# Nanobody side chains against a helix-hairpin-helix protein

The target was the helix-hairpin-helix DNA-binding motif class 1 domain-containing protein from Oceanospirillales.

Target sequence: MKIWNTFVKAALLSIMLSAGSAFSADTPQTAVNINNASIEQLEKMNGIGASKAQAIIEYRLQHGNFAKVDDIVKVKGIGPTFLEKNRAWLSVE

Starting nanobody, numbered sequentially along the chain: QVQLQESGGGLVQAGGSLRLSCAVSGITSNIKYRYWYRQAPGKQRELVAIIFLGGSALYADSAKGRFTISRDNTKNTVYLQMDNLKPEDTAVYYCNADHDSTLYWGQGTQVTVSS

In silico complex, binder last:
């Protein structure tokens, strides 16, 4: 299989040794902490480009740290559809 | 090896000023984004300011009008000028640099503002 052969090495390194992580089948081992993430780290997420990454940073500057992941919908350009698709990849801690 | 070194912290009376510096070694290219964070005792680390490669900057509301972030690209150094300091500004201040999608952190410098 074309893509599987290329990426199996990276997946074996980090994911298989994470013990007991519930509901990690479709998430990476490391969720993005939206309170610590840099612009470049945010841009790596699907559906986040430079514009949304900057808007997240501006929200953090104006309002402080996000109290919960759901608050990301308060950021300009980010709505409930994005949250629904990405919740498992986001954290506040 | 990438290393960040903060300096310029210390004890200052309320109303006073400090200038923090953060030099980066181990990076030869321009760094697009430089950041200052702070962490007060018992609190989460929070973003204070960011400066872009071109020199434009954004500030936390708590810092606007009192703090100024600047950079000297020839020295790979970012600065935070802090004026009219208040006791609530007491924290460990961290710089960081975003390079090749890796965020590098300094060890922090203590700022203590006495009333």
């Amino acid at each position: 299989m074309k893509i599987w052969n290329t990426f199996v090495k990276a997946a074996l390194l980090s994911i298989m040794l994470s013990a007991g992580s519930a509901f990690s089948a479709d998430t990476p081992q490391t969720a993005v902490n939206i309170n610590n993430a840099s612009i470049e780290q945010l841009e790596k997420m699907n559906g986040i480009g430079a514009s949304k990454a900057q808007a997240i940073i501006e929200y953090r500057l104006q309002h402080g740290n996000f109290a919960k992941v759901d608050d990301i919908v308060k950021v300009k350009g980010i709505g409930p559809t994005f949250l629904e698709k990405n919740r498992a990849w986001l954290s506040v801690e | 090896q990438v290393q960040l070194q903060e300096s310029g912290g210390g004890l200052v009376q309320a109303g006073g000023s400090l200038r923090l510096s953060c030099a980066v070694s181990g990076i030869t290219s321009n760094i697009k984004y430089r950041y200052w964070y702070r962490q007060a005792p018992g609190k989460q680390r929070e973003l204070v300011a960011i400066i872009f490669l071109g020199g434009s900057a954004l500030y936390a509301d708590s810092a606007k009008g009192r703090f100024t972030i600047s950079r000297d690209n020839t020295k790979n150094t970012v600065y935070l000028q802090m004026d009219n300091l208040k006791p609530e500004d007491t924290a460990v201040y961290y710089c960081n640099a975003d390079h090749d999608s890796t965020l590098y952190w300094g060890q922090g410098t203590q700022v203590t503002v006495s009333s």

All structures and effects on binding described here were computational predictions, and none was measured.

## The CDRs and the target's helices

The first variant, p.Tyr33Arg + p.Leu58Asp + p.Asp98Gly, scored below the starting design, which remained the incumbent. Binder Tyr33 had rested against target Ile39 and Glu40, binder Leu58 against target Glu58 and Leu61, and binder Asp98 had hydrogen-bonded to target Ser38 and the Glu40 backbone. No reliable binding pose emerged. Placing an aspartate near target Glu58 may have been costly, but the three effects could not be separated.

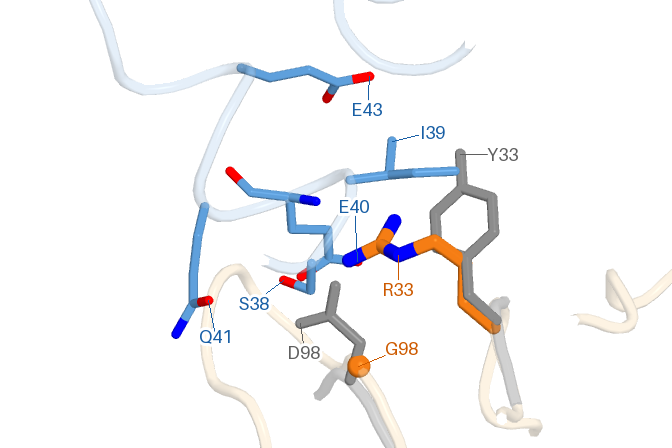
The p.Tyr33Arg and p.Asp98Gly replacements on the earlier pose near target Ser38, Ile39 and Glu40, with old side chains gray, new ones orange and target residues blue. These views use one predicted model apiece and draw its polar contacts as dashes; the description keeps to bonds found in a majority of the models.

With p.Tyr33Met, predicted affinity was essentially unchanged, and the incumbent stayed. Methionine kept the contact with target Ile39 but not Glu40. Binder Tyr35 and Asp98 lost hydrogen bonds to target Ile39 and Ser38, while binder Ile50 shifted from target Ile39 to Leu61 and the binder Tyr59 backbone bonded to target Gln62. These gains and losses apparently balanced.

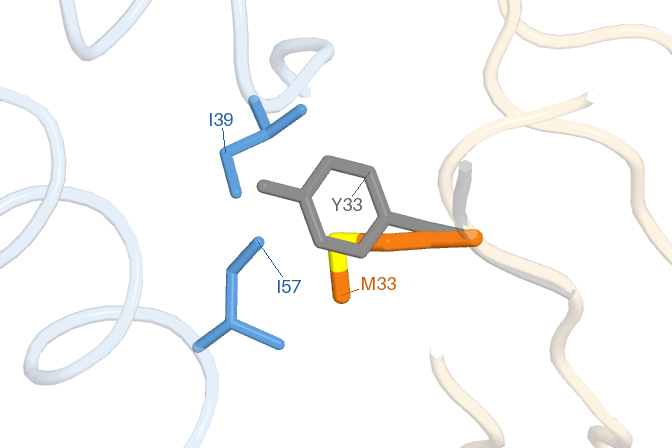
The p.Tyr33Met replacement with target Ile39 and Ile57.

The replacement p.Tyr35Arg was expected to hurt binding and was dropped. Binder Tyr35 had lain against target Ser38 and hydrogen-bonded to the backbone of Ile39; with arginine, the complex could not be modelled with confidence. Arginine can donate hydrogen bonds, but a flexible, charged chain was probably a poor substitute for a rigid ring.

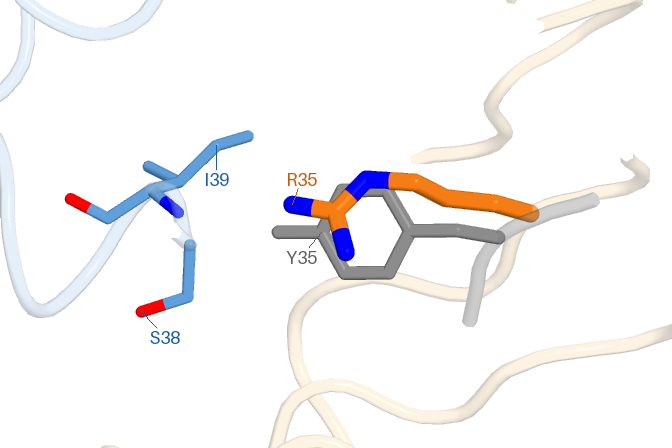
The p.Tyr35Arg replacement with target Ser38 and Ile39.

Predicted affinity increased with p.Ser56Lys, which became the incumbent. Serine at this CDR2 position had made no consistent contact, and lysine only grazed target Gln54. A positive charge might have complemented the nearby target Glu58, but no salt bridge appeared, so the contacts left the gain largely unexplained.

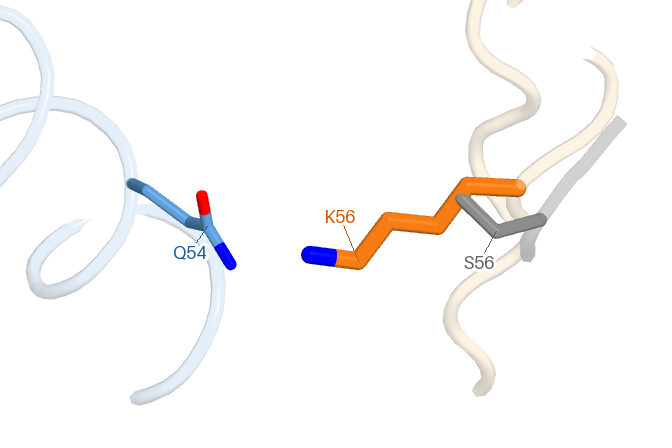
The p.Ser56Lys replacement with target Gln54.

## CDR3 and Tyr35 around target Ser38

The modelled interface deteriorated with p.Tyr35Gly + p.Asp100Asn + p.Leu103Lys, and the set was discarded. Binder Tyr35 and Leu103 had both leaned on target Ser38, whereas binder Asp100 had only brushed target Glu40. The variant had no dependable pose. Removing the tyrosine side chain was a plausible cause, though the other replacements could have contributed.

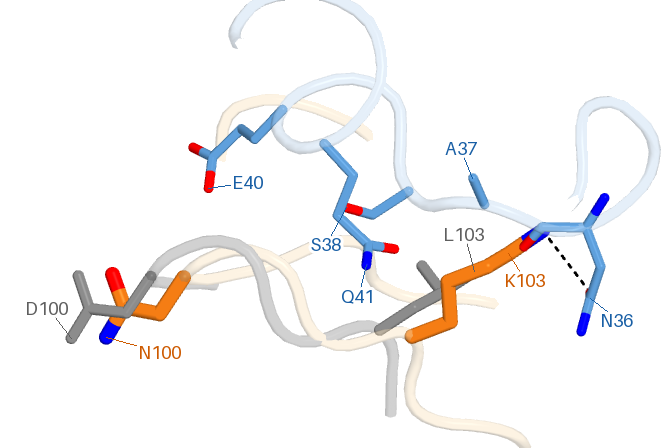
The p.Leu103Lys and p.Asp100Asn replacements with target Asn36, Ser38, Glu40 and Gln41.

On its own, p.Leu103Tyr scored level with the incumbent and was not kept. Leucine had touched target Ser38, while the larger tyrosine spread across target Asn36, Ala37, Ser38 and Gln41 and hydrogen-bonded to the Asn36 backbone. The cost of stripping water from these polar groups may have offset the added contact.

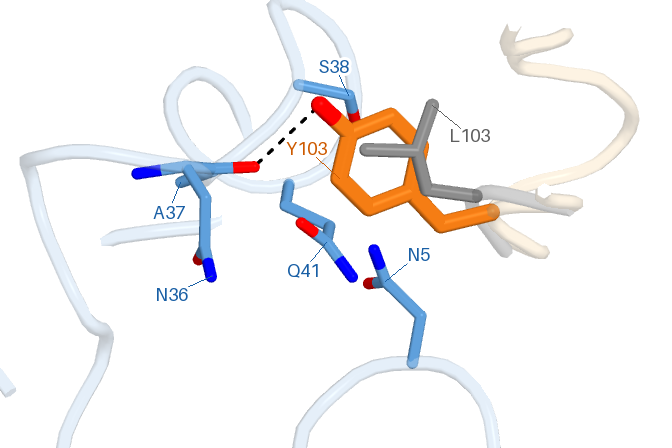
The p.Leu103Tyr replacement with target Asn36, Ala37, Ser38 and Gln41.

The variant p.Asp98Ile was predicted to diminish binding and was set aside. Binder Asp98 had sat close to the like-charged target Glu40, but had also hydrogen-bonded to its backbone and to target Ser38. Isoleucine packed against target Glu40 and Gln41 without either bond. Elsewhere, binder Tyr37 gained contact with target Asn36, and binder Gln44 lost its bond to target Asn65. Aspartate's polar interactions seemed to be worth more than relief from repulsion.

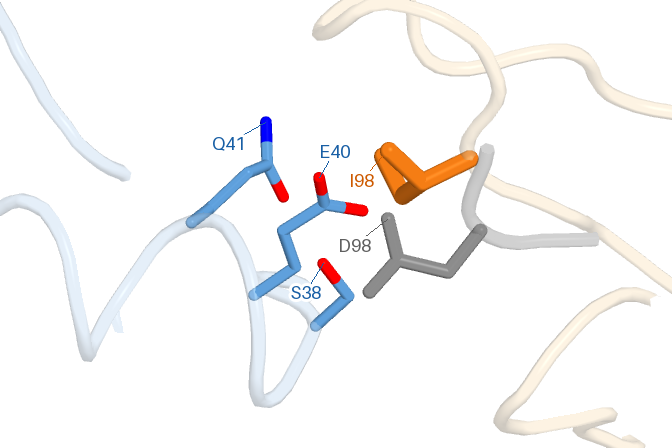
The p.Asp98Ile replacement with target Ser38, Glu40 and Gln41.

With p.Tyr35Ala, predicted affinity decreased sharply, leaving the incumbent in place. A methyl group could neither cover target Ser38 as the ring had nor hydrogen-bond to the target Ile39 backbone, and no credible pose was found. Since alanine adds neither bulk nor charge, this suggested that the tyrosine itself was contributing.

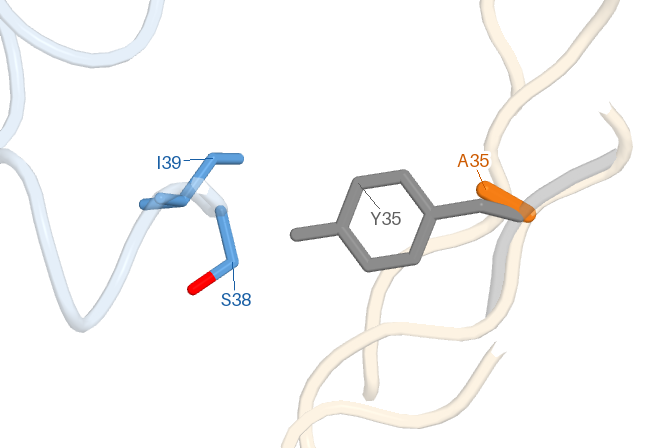
The p.Tyr35Ala replacement on the earlier pose, with target Ser38 and Ile39.

The modelled interface improved greatly with p.His99Val, and this variant, which retained Lys56, became the incumbent. Histidine had only skimmed target Glu40, and valine made no lasting target contact, although binder Tyr37 now packed against target Asn36. The effect was probably indirect: β-branched valine favors an extended backbone and may have steadied CDR3 next to binder Asp98.

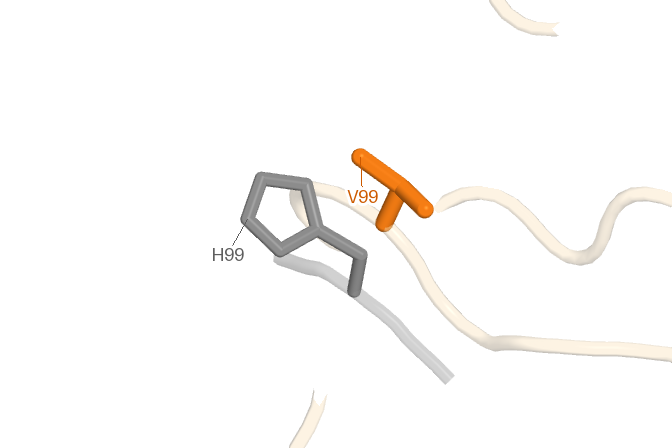
The p.His99Val replacement, with no target residue close enough to be drawn.

## CDR1 at target Ile39

The combination p.Tyr33Gln + p.Tyr35Phe + p.Asp98Tyr scored far below the incumbent and was dropped. Binder Gln33 touched target Ile39 but not Glu40. Binder Phe35 still covered target Ser38 but, lacking a hydroxyl, lost the bond to the Ile39 backbone. Binder Tyr98 lay against target Ser38, Glu40 and Gln41 without aspartate's bond to Ser38. Other contacts shifted, and the backbone bond between binder Asp61 and target Leu61 disappeared. The missing hydrogen bonds offered a likely explanation, but no single replacement could be blamed.

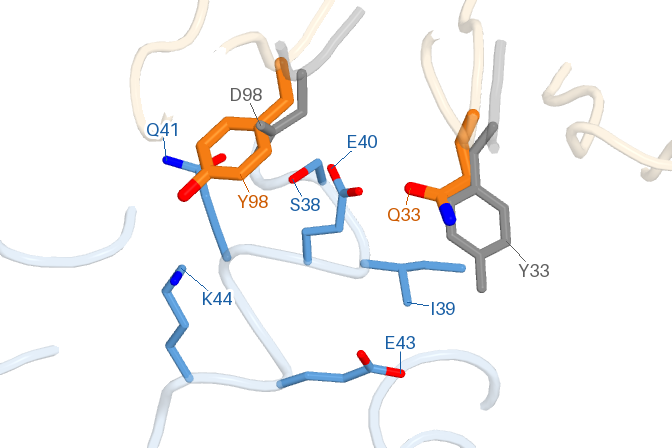
The p.Asp98Tyr and p.Tyr33Gln replacements with target Ser38, Ile39, Glu40 and Gln41.

A large decrease in predicted affinity followed p.Tyr35Gln, which was not retained. Tyrosine's contacts with target Ser38 and Ile39 gave way to an uncertain pose. Glutamine can form hydrogen bonds, but it is shorter and more flexible, so polarity alone appeared insufficient.

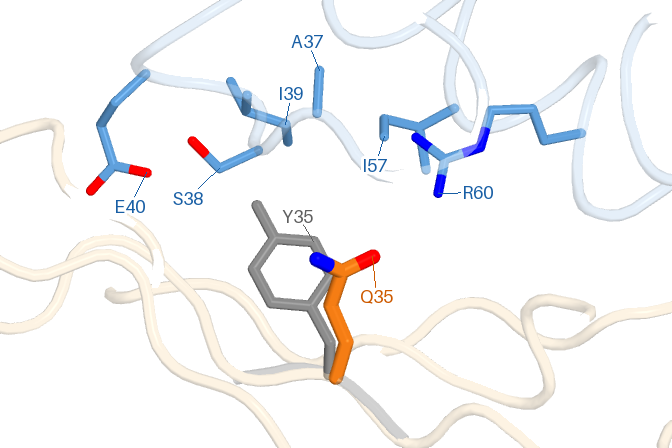
The p.Tyr35Gln replacement on the earlier pose, with target Ser38, Ile39 and Arg60.

The replacement p.Tyr35Ile was expected to hurt binding severely and was also discarded. Again, no trustworthy pose was obtained. Isoleucine offered hydrophobic bulk, but neither a flat face for target Ser38 nor a polar tip for the Ile39 backbone. Together, the variants at this position suggested that tyrosine's shape, reach and hydroxyl worked in combination.

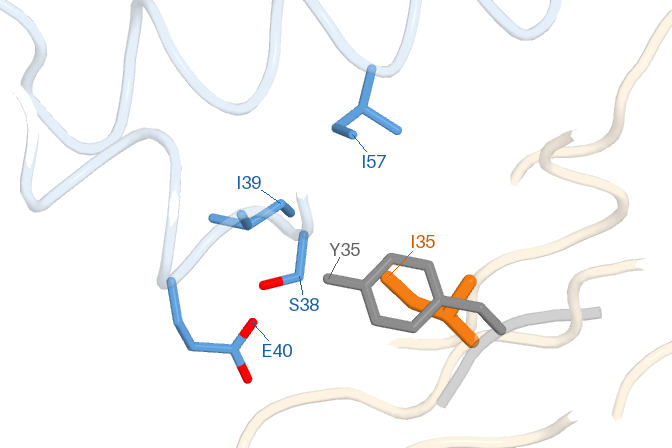
The p.Tyr35Ile replacement with target Ser38, Ile39 and Ile57.

## The CDR loops near target Glu40 and Lys44

The variant p.Arg34Met + p.Ser101Ala + p.Leu103Asn was predicted to boost binding and became the incumbent, keeping Lys56 and Val99. Neither residue at binder position 34 made steady contact with the target. Binder Ser101 had hydrogen-bonded to target Lys44, and Ala101 did so through its backbone. Binder Leu103 had by then been touching target Asn36 and Gln41, whereas Asn103 touched only Gln41. Contacts were also lost elsewhere, including the bond from binder Gln44 to target Asn65. The contacts therefore did not explain the gain, and no replacement could take sole credit.

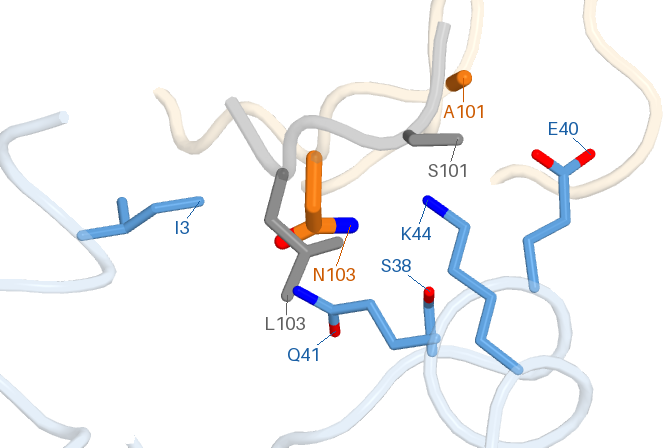
The p.Leu103Asn and p.Ser101Ala replacements with target Ser38, Gln41 and Lys44.

Predicted affinity held steady with p.Thr102Val, so threonine stayed. Neither residue engaged the target consistently at this CDR3 position. Valine is nearly the same shape with a methyl in place of the hydroxyl, which suggested that the hydroxyl mattered little.

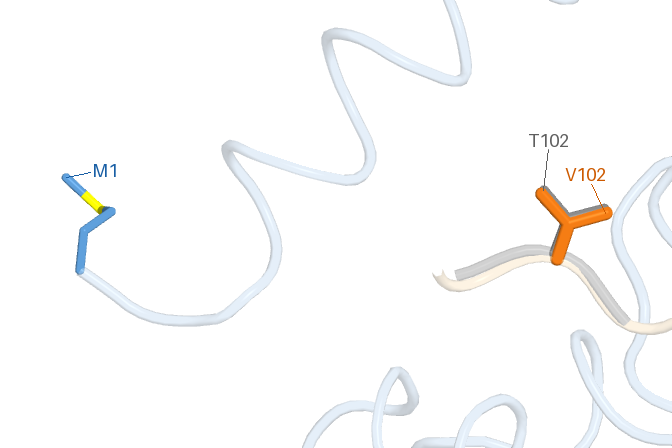
The p.Thr102Val replacement with target Met1.

With p.Asp98Asn, the modelled interface deteriorated, and aspartate was kept. Asparagine preserved the hydrogen bond to target Ser38 and the packing against Glu40 while removing the like-charge pairing, but binder Ala101 lost its backbone bond to target Lys44. As with isoleucine, neutralizing this position brought no net benefit. The carboxylate may have accepted a stronger hydrogen bond, or suited the partial positive charge at the start of the target helix beginning at Ile39.

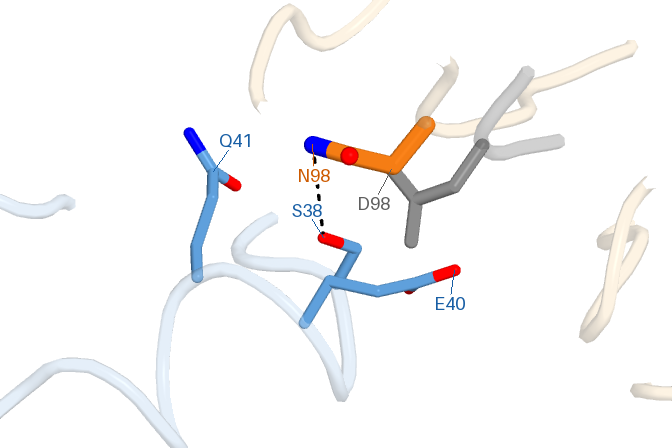
The p.Asp98Asn replacement with target Ser38, Glu40 and Gln41.

The variant p.Thr102Ile scored about the same as the incumbent and was not adopted. Like threonine and valine, isoleucine found no stable partner on the target. Extra hydrophobic surface presumably had nothing to bury itself against.

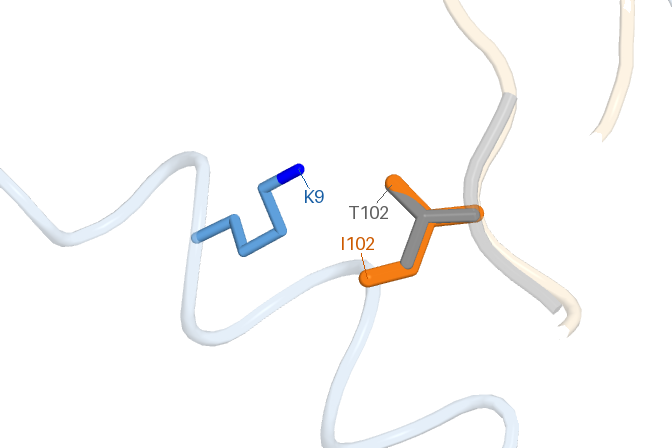
The p.Thr102Ile replacement with target Lys9.

Tried on the current incumbent, p.Tyr35Arg was predicted to diminish binding greatly and was again dropped. Tyrosine had still been engaging target Ser38 and the Ile39 backbone, and arginine once more left the pose unresolved. The replacements accumulated elsewhere had evidently not made the tyrosine dispensable.

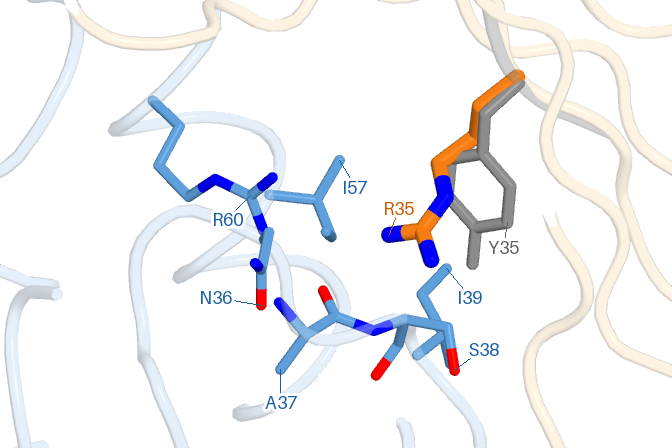
The p.Tyr35Arg replacement on the earlier pose, with target Ser38, Ile39 and Arg60.

Predicted affinity decreased with p.Lys56Ser + p.Leu58Ile + p.Ala101Gly, and the incumbent stood. Binder Ser56 gave up lysine's slight touch on target Gln54. Binder Ile58 packed against target Glu58 and Leu61 as leucine had, and binder Gly101 kept the backbone bond to target Lys44. The decline was consistent with undoing the earlier lysine gain, although altered branching at 58 or a looser loop at 101 could also have mattered.

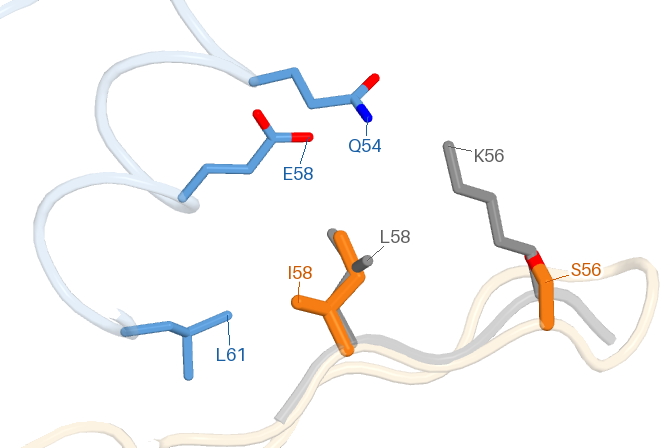
The p.Leu58Ile and p.Lys56Ser replacements with target Gln54, Glu58 and Leu61.

The set p.Lys32Arg + p.Asn103Tyr + p.Tyr104Phe scored far below the incumbent and was not carried forward. Binder Arg32 formed a salt bridge with target Glu40, which lysine had hardly reached. Binder Tyr103 kept the contact with target Gln41, added one with Ser38 and hydrogen-bonded to Asn36. Binder position 104 made no steady contact with either residue. Meanwhile, binder Ala101 traded its backbone bond to target Lys44 for simple packing. That loss might have signalled a displaced CDR3, but the contacts did not account for so large a fall.

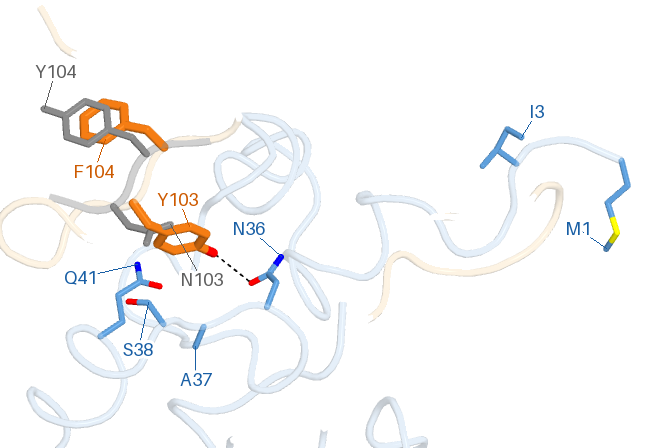
The p.Asn103Tyr and p.Tyr104Phe replacements with target Asn36, Ser38 and Gln41.

## The interface as a whole

The best design carried p.Arg34Met + p.Ser56Lys + p.His99Val + p.Ser101Ala + p.Leu103Asn. It scored far above the starting nanobody, and its interface was modelled with confidence.

Final sequence: QVQLQESGGGLVQAGGSLRLSCAVSGITSNIKYMYWYRQAPGKQRELVAIIFLGGKALYADSAKGRFTISRDNTKNTVYLQMDNLKPEDTAVYYCNADVDATNYWGQGTQVTVSS

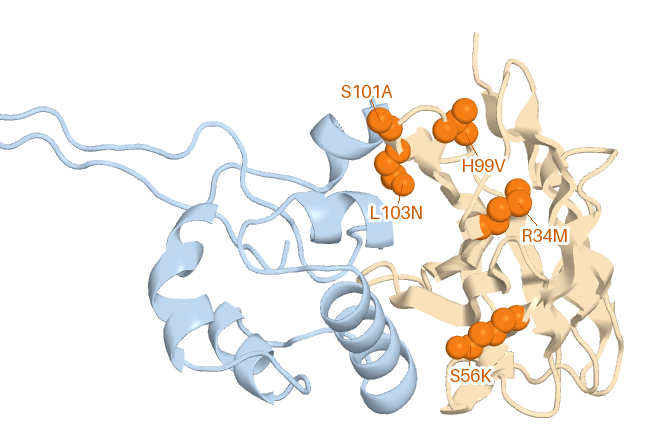
The final complex, with the target pale blue, the binder pale orange and side chains that differ from the start shown as orange spheres.

The predictions favored two anchors at target Ser38 to Glu40: a tyrosine at binder position 35 that reached the Ile39 backbone, and an aspartate at 98 that bonded to Ser38. Binder position 33 accepted tyrosine or methionine against target Ile39. Beside this patch, binder Leu47, Ile50, Phe52 and Leu58 laid nonpolar side chains along the target helix from Gln54 to Leu61. The framework also took part, with binder Tyr37 bonding to target Asn36 and Arg60, though these supporting positions were mostly untested.

At the periphery, the predictions favored lysine at binder position 56 and especially valine at 99, with Met34, Ala101 and Asn103 supported only as a group. Position 102 was indifferent among the β-branched residues tried. The predictions argued against replacing Tyr35, neutralizing Asp98 merely because target Glu40 was close, or assuming that extra contacts would help. Most of the computed gain came from residues that made little direct contact, while the two anchors stayed in place.